User: How does this starting minibinder sit on its target, a DUF695 domain-containing protein from Pedobacter?

Target: MEQNAKGFNADLIAGSNMVMLDYHFVDSGQIRVYQLVRFAPGEGWNVLSNGFLLGSIKKIDEQWTAVNGEELSVERVLNIGIFIDQQHFNRLPEKIRQKWEDFIEQVIMQTDSEYIIVTRAGINFTAFKRFFTEYIGNLVEDDWAVEFKVYNADFDDDFVVRVF

Starting design: RVSPSLKKARRRAFELLQEAEERLASRDVSDEERIELVEAVYLLRILLEELLESDDPSGTFTVPDEDGGIVYRITYESEE

This is the structural model for those sequences.
Amino acid sequence: MEQNAKGFNADLIAGSNMVMLDYHFVDSGQIRVYQLVRFAPGEGWNVLSNGFLLGSIKKIDEQWTAVNGEELSVERVLNIGIFIDQQHFNRLPEKIRQKWEDFIEQVIMQTDSEYIIVTRAGINFTAFKRFFTEYIGNLVEDDWAVEFKVYNADFDDDFVVRVF
Amino acid sequence: RVSPSLKKARRRAFELLQEAEERLASRDVSDEERIELVEAVYLLRILLEELLESDDPSGTFTVPDEDGGIVYRITYESEE
């Protein structure tokens, strides 16, 4: 069986601090989107356009500079850097995984306000819904609304929790 | 009410995504392989979100490498 897909966001996995962001900007009157990916703290950010790598940037001595890929202009590097500096990266996925290690298979941060959670097989999904809904607000430190889309291991049942 | 084929596709896309992300977290990965994996992760997260938001009984996804080769191909079809 072969599988196929189309464009969007990602977040950190399995104890790594990989972060993915969507960077929107206007180019010649049109809105364009770059995907920004950092694999771990202290590493550079990879800049992708429509799934193709344009280059990498890193903040060195408080200055954003291109490390790879000379396709990014100095102005674009600076603007992406300002955008990155304005983002708040919290450790919410890690806190969630640690709190419910026996129940959660994975937490995916799609954006800074949208999370996908996949539970382990064999857990009591109805009971988990109650526990998660009652507790998750205690872990969220963001000052904007955050949405959690929670799926069971078979992806045939789900619920949504919004924290304001 | 999610079709059996869609459920399997969702689970498979999720597993492929986890595998790619685990490989990315490995310290053995070359810079070139990491870039290819970033592109695959990006496309797999898109696939997963599309599968999670869709009720379509069938679909096909291909993740190409830099040379136009195929790294992943995901097809799911209704069994009805």
């Amino acid at each position: 069986m072969e599988q196929n897909a189309k464009g969007f966001n990602a977040d950190l996995i399995a104890g790594s601090n990989m972060v993915m962001l969507d960077y929107h900007f206007v180019d010649s009157g049109q809105i364009r989107v770059y995907q920004l990916v950092r694999f771990a703290p202290g590493e550079g950010w990879n800049v992708l356009s429509n799934g193709f790598l344009l280059g990498s940037i890193k903040k060195i001595d408080e200055q954003w500079t291109a490390v790879n890929g000379e396709e990014l202009s100095v102005e674009r590097v600076l603007n992406i850097g300002i955008f990155i500096d304005q983002q708040h990266f919290n450790r919410l996925p890690e806190k969630i995984r640690q709190k419910w290690e026996d129940f959660i298979e994975q937490v995916i941060m799609q954006t800074d306000s949208e999370y996908i959670i996949v539970t382990r097989a064999g857990i009591n999904f109805t009971a988990f819904k109650r526990f998660f809904t009652e507790y998750i607000g205690n872990l969220v430190e963001d000052d904007w609304a955050v949405e959690f889309k929670v799926y069971n291991a078979d992806f045939d049942d789900d619920f949504v929790v919004r924290v304001f | 009410r999610v079709s059996p084929s869609l459920k399997k596709a969702r689970r498979r896309a999720f597993e492929l995504l986890q595998e790619a992300e685990e490989r990315l977290a490995s310290r053995d990965v070359s810079d070139e392989e990491r870039i290819e994996l970033v592109e695959a992760v990006y496309l797999l997260r898109i696939l997963l979100e599309e599968l999670l938001e869709s009720d379509d009984p069938s679909g096909t996804f291909t993740v190409p490498d830099e040379d136009g080769g195929i790294v992943y191909r995901i097809t799911y079809e209704s069994e009805e």

Expert: Two helices lie across the target's strands and adjoining loops. On the first, Phe14 rests against target Ile108, Val118 and Phe155, while Lys7 and Arg11 form salt bridges. The second runs from target Phe39 and Leu53 to Ile116 and Tyr151. All structures and binding effects here are computed, not measured.

User: What comes of changing binder arginine 34 to phenylalanine, isoleucine 35 to valine, tyrosine 42 to glutamine and isoleucine 70 to valine?

Expert: This candidate is predicted to stabilize the complex and becomes the parent sequence. In a shifted pose, second-helix Phe34 trades a salt bridge to target Glu43 for packing on Asn46 and Leu53. Val35 reaches target Leu48, Gly51 and Phe52, Gln42 hydrogen-bonds to target Gln35, and loop residue Val70 makes no lasting contact. Better coverage of a greasy patch may help, though no substitution is isolated.

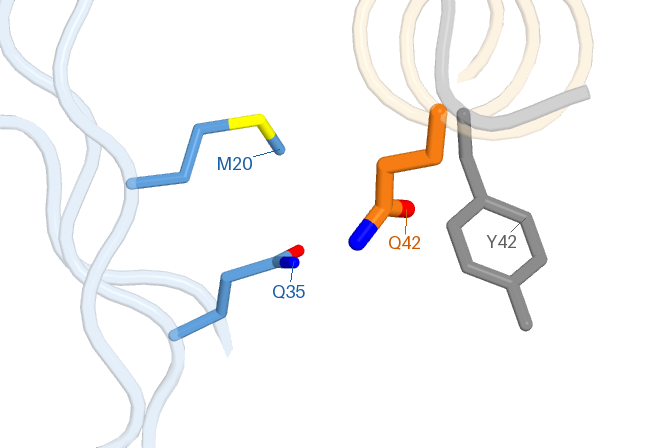
Tyrosine 42 (gray, old binder overlaid on the new pose) to glutamine (orange), with target Met20 and Gln35 (blue). Each close-up shows one of several predicted models, with close polar atoms joined by dashes; some don't hold up in repeat predictions, and the text doesn't count them.

User: And arginine 11 to phenylalanine with phenylalanine 34 to valine?

Expert: The pair is predicted to destabilize the complex. Phe11 keeps target Phe155 but cannot reproduce arginine's bonds to Glu105 and the Ala153 backbone. The smaller Val34 retains only target Phe39, and the binder shifts.

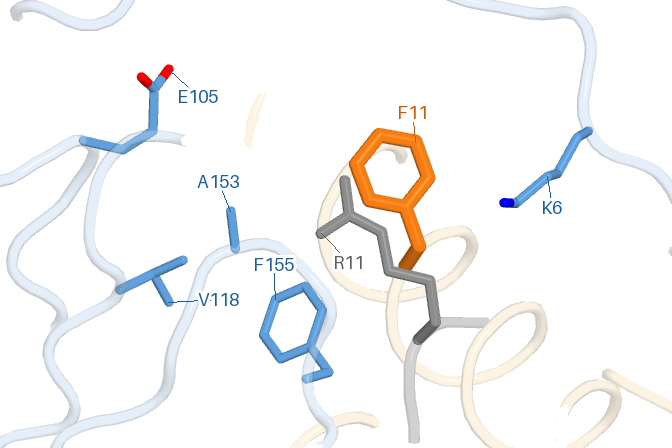
Arginine 11 to phenylalanine, with target Glu105, Ala153 and Phe155.

User: What about glutamine 18 to leucine and glutamine 42 to tyrosine?

Expert: Predicted stability is essentially unchanged, so the parent sequence stays. First-helix Leu18 leans on target Gln106, which glutamine only grazes. Tyr42 still meets target Met20 but loses the hydrogen bond to Gln35.

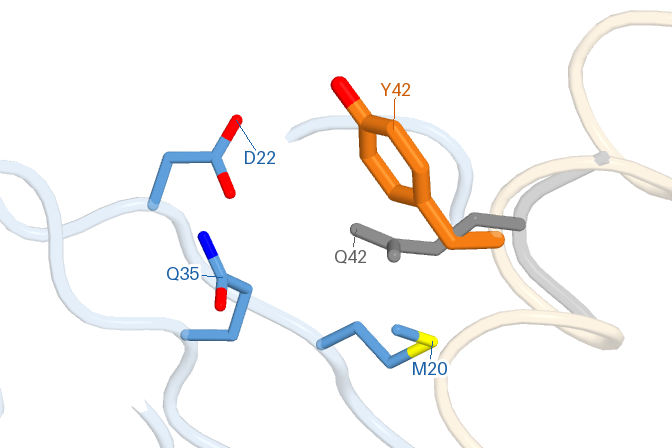
Glutamine 42 to tyrosine, with target Met20, Asp22 and Gln35.

User: How about phenylalanine 14 to alanine, glutamine 18 to arginine, alanine 25 to lysine and glutamate 49 to methionine?

Expert: Together they are predicted to destabilize the complex greatly. No reliable pose emerges, so the new contacts are unknown. Plausible costs include removing Phe14's ring, putting a charge beside target Phe39, and losing Glu49's salt bridge to target Lys149.

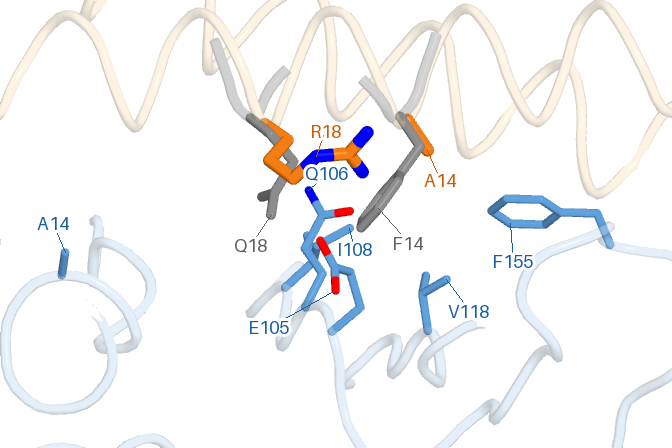
Phenylalanine 14 to alanine and glutamine 18 to arginine, with target Glu105, Gln106, Ile108 and Phe155.

User: And arginine 11 to lysine, leucine 24 to glutamine, phenylalanine 34 to glycine and arginine 45 to asparagine?

Expert: Strong destabilization is predicted, and the binder cannot be placed with confidence. In the parent sequence, Leu24 and Phe34 touch target Phe39, Arg11 pairs with target Glu105, and Arg45 bonds to target Met109's backbone. All these contacts could suffer, and glycine may also loosen the helix.

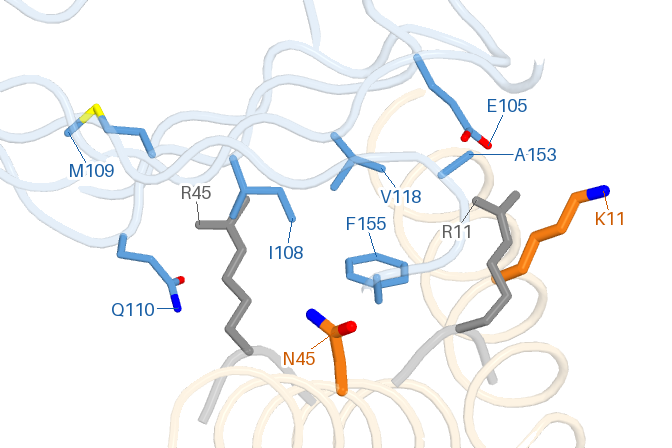
Arginine 45 to asparagine and arginine 11 to lysine, overlaid on the parent pose, with target Glu105, Met109 and Gln110.

User: What do glutamine 18 to arginine and arginine 45 to lysine do?

Expert: They are predicted to stabilize the complex, and both enter the parent sequence. Arg18 gains a salt bridge to target Glu105. Lys45 preserves arginine's packing on target Ile108 and its hydrogen bonds to Met109 and Gln110. The new charge pair is the likelier cause, but the substitutions come together.

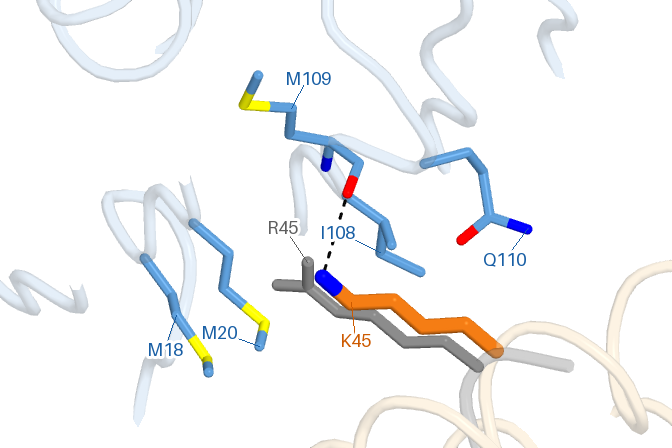
Arginine 45 to lysine, with target Ile108, Met109 and Gln110.

User: What about glutamate 22 to tyrosine, arginine 27 to histidine, phenylalanine 34 to leucine and valine 35 to asparagine?

Expert: This candidate is predicted to destabilize the complex. Tyr22 loses touch with target Ile13, and His27 drops a hydrogen bond to target Asn46. The binder moves, taking positions 34 and 35 off the patch around target Leu48 and Leu53, which probably suits polar asparagine poorly.

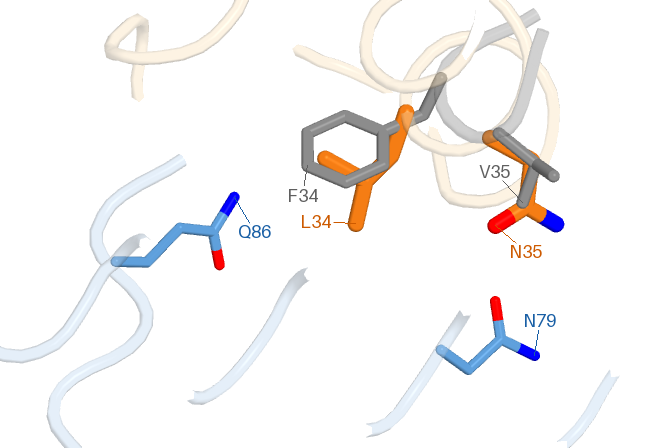
Phenylalanine 34 to leucine and valine 35 to asparagine, old binder overlaid on the new pose, with target Asn79 and Gln86.

User: And valine 2 to asparagine with alanine 25 to isoleucine?

Expert: The prediction is a much less stable complex. Asn2, in a loop, adds a hydrogen bond to target Asp156's backbone, and Ile25 touches target Phe39 as alanine does. Crowding by isoleucine is possible, but the contacts do not explain the loss.

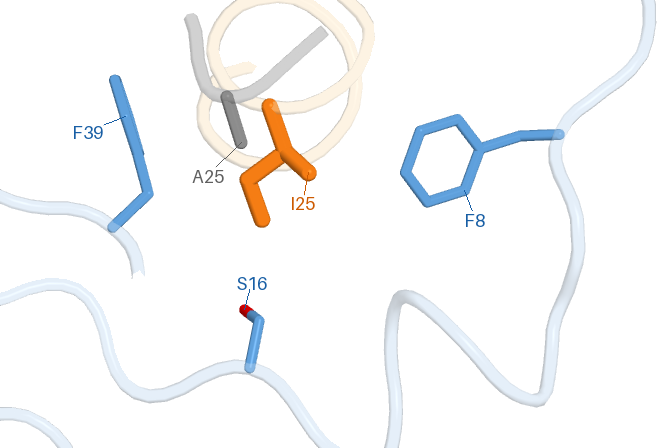
Alanine 25 to isoleucine, with target Phe8, Ser16 and Phe39.

User: How about phenylalanine 14 to leucine and phenylalanine 34 to leucine?

Expert: These are predicted to destabilize the complex severely. Leu14 no longer reaches target Glu105 or Ile108, and Leu34 holds only target Phe39. The pose shifts, costing binder Lys7, Arg10 and Arg11 contacts with target Phe155 and Asp156. Leucine apparently cannot replace a broad ring at one or both sites.

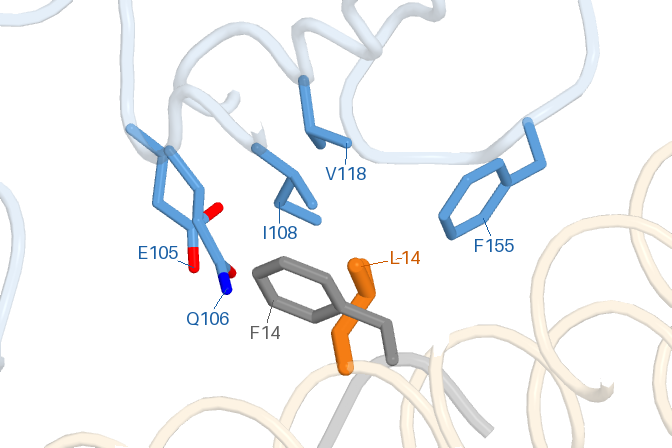
Phenylalanine 14 to leucine, with target Glu105, Ile108, Val118 and Phe155.

User: What of leucine 24 to alanine and phenylalanine 34 to lysine?

Expert: Destabilization is predicted. Ala24 still touches target Phe39, while Lys34 hydrogen-bonds to target Asn46 but leaves Leu48 and Leu53. As the binder shifts, Val35 also loses packing, suggesting that a polar bond repays lost hydrophobic contact poorly.

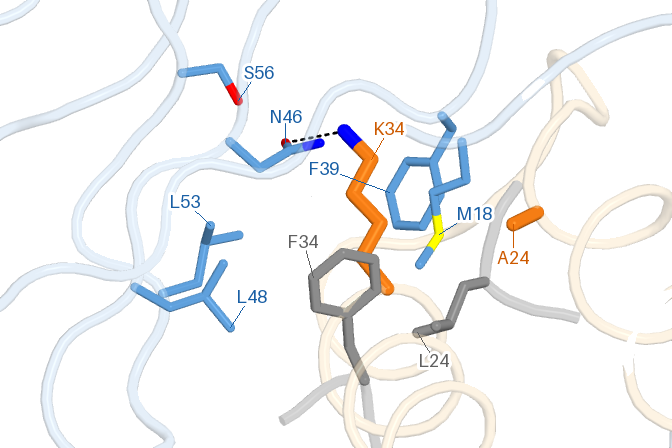
Phenylalanine 34 to lysine and leucine 24 to alanine, with target Phe39, Asn46, Leu48 and Leu53.

User: And lysine 7 to arginine with glutamate 49 to arginine?

Expert: The combination is predicted to destabilize the complex. Arg7 keeps the salt bridge to target Asp156 and adds contact with Phe155. Arg49 turns a repulsion from target Glu114 into a salt bridge but gives up Gln110 and Lys149. That trade may be unfavorable, though binder Ala25 also loses target Phe39.

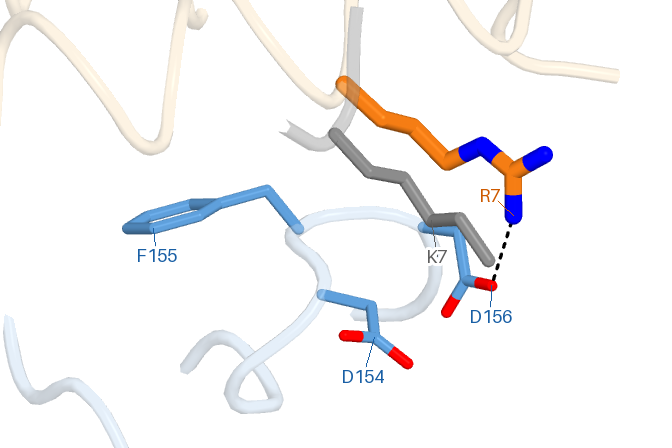
Lysine 7 to arginine, with target Asp154, Phe155 and Asp156.

User: What does leucine 24 to alanine do alone?

Expert: It is predicted to stabilize the complex and joins the parent sequence. Either side chain meets target Phe39 from the first helix, so the contacts offer no clear reason; alanine may simply fit more easily. This points to Lys34 as the liability in the earlier pairing.

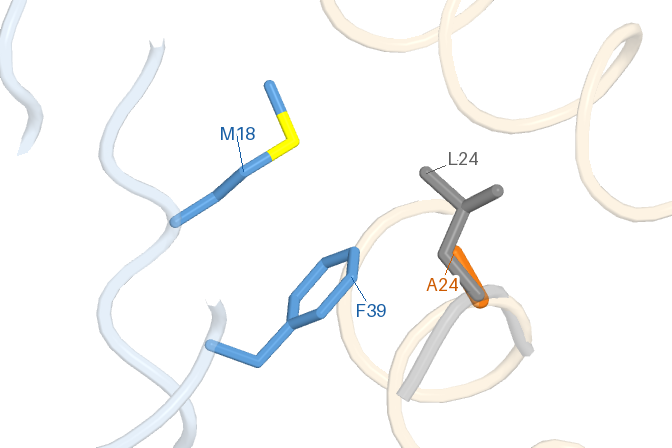
Leucine 24 to alanine, with target Met18 and Phe39.

User: And glutamate 49 to glutamine?

Expert: The complex is predicted to be about as stable, so Glu49 stays. Glutamine keeps the hydrogen bond to target Gln110 while shedding both attraction to Lys149 and repulsion from Glu114, effects that may cancel.

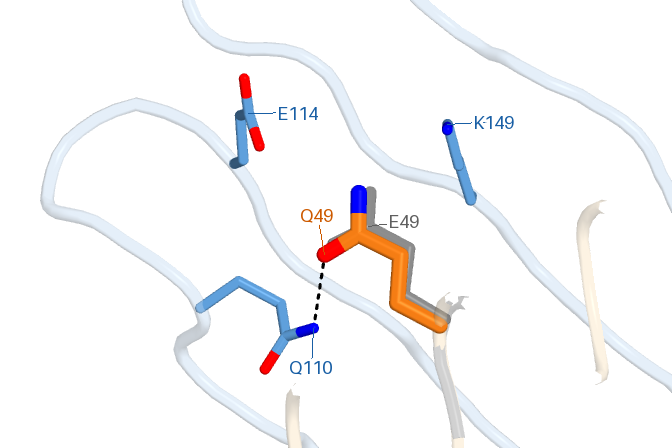
Glutamate 49 to glutamine, with target Gln110, Glu114 and Lys149.

User: What about alanine 20 to asparagine and glutamate 50 to glutamine?

Expert: No real change in stability is predicted, and neither is kept. Neither position contacts the target steadily, before or after. Elsewhere, packing is gained on target Met18 and lost between binder Arg18 and target Glu105.

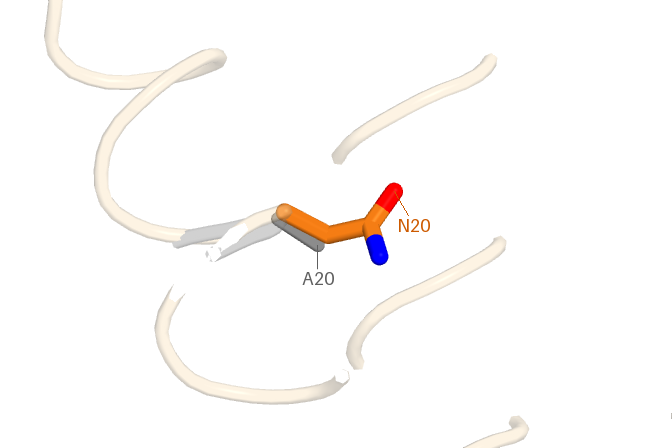
Alanine 20 to asparagine, with no target residue near enough to draw.

User: And phenylalanine 34 to lysine with leucine 52 to alanine?

Expert: This candidate is predicted to destabilize the complex sharply. In a shifted pose, Lys34 merely brushes target Phe39 and Asn46. Second-helix Ala52 keeps target Tyr151 but loses Ile116 and Phe155. Hydrophobic anchoring probably weakens at both ends of that helix.

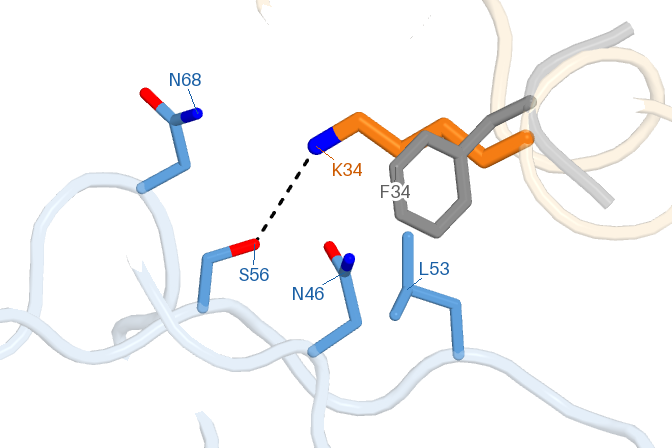
Phenylalanine 34 to lysine, old binder overlaid on the new pose, with target Asn46 and Leu53.

User: Which design is best overall, and what does this target want?

Expert: The parent sequence carrying Arg18, Ala24, Phe34, Val35, Gln42, Lys45 and Val70 is predicted to form a far more stable complex than the starting design, with a confidently modelled interface.

Final design: RVSPSLKKARRRAFELLREAEERAASRDVSDEEFVELVEAVQLLKILLEELLESDDPSGTFTVPDEDGGVVYRITYESEE

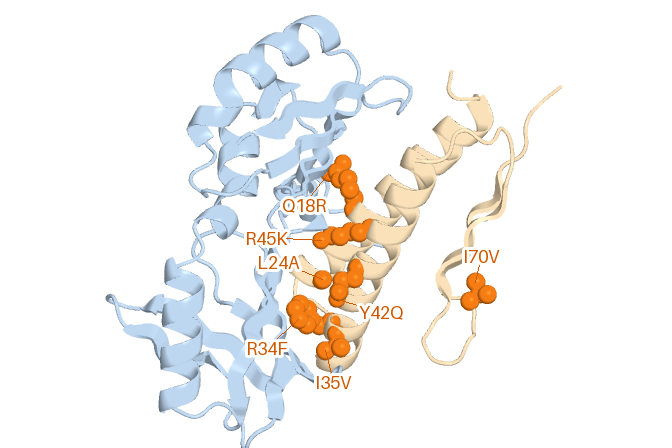
The final complex, target pale blue and binder pale orange, with side chains that differ from the start as orange spheres.

The predictions favor aromatic rings at binder positions 14 and 34, the first against target Ile108, Val118 and Phe155, the second against target Phe39, Leu48 and Leu53. Hydrophobic Val35 and Leu52 on the binder extend that packing. Beside target Phe39, they favor alanine at binder position 24 and possibly 25.

Among polar contacts, they favor positive side chains at binder positions 7, 11 and 18, facing target Asp156 and Glu105, and a long hydrogen-bond donor at 45 for target Met109's backbone. Binder position 49 accepts glutamate or glutamine.

They disfavor shrinking the hydrophobic anchors, making positions 34 or 35 polar, and removing the charge at 11, although these warnings rest mostly on combined substitutions.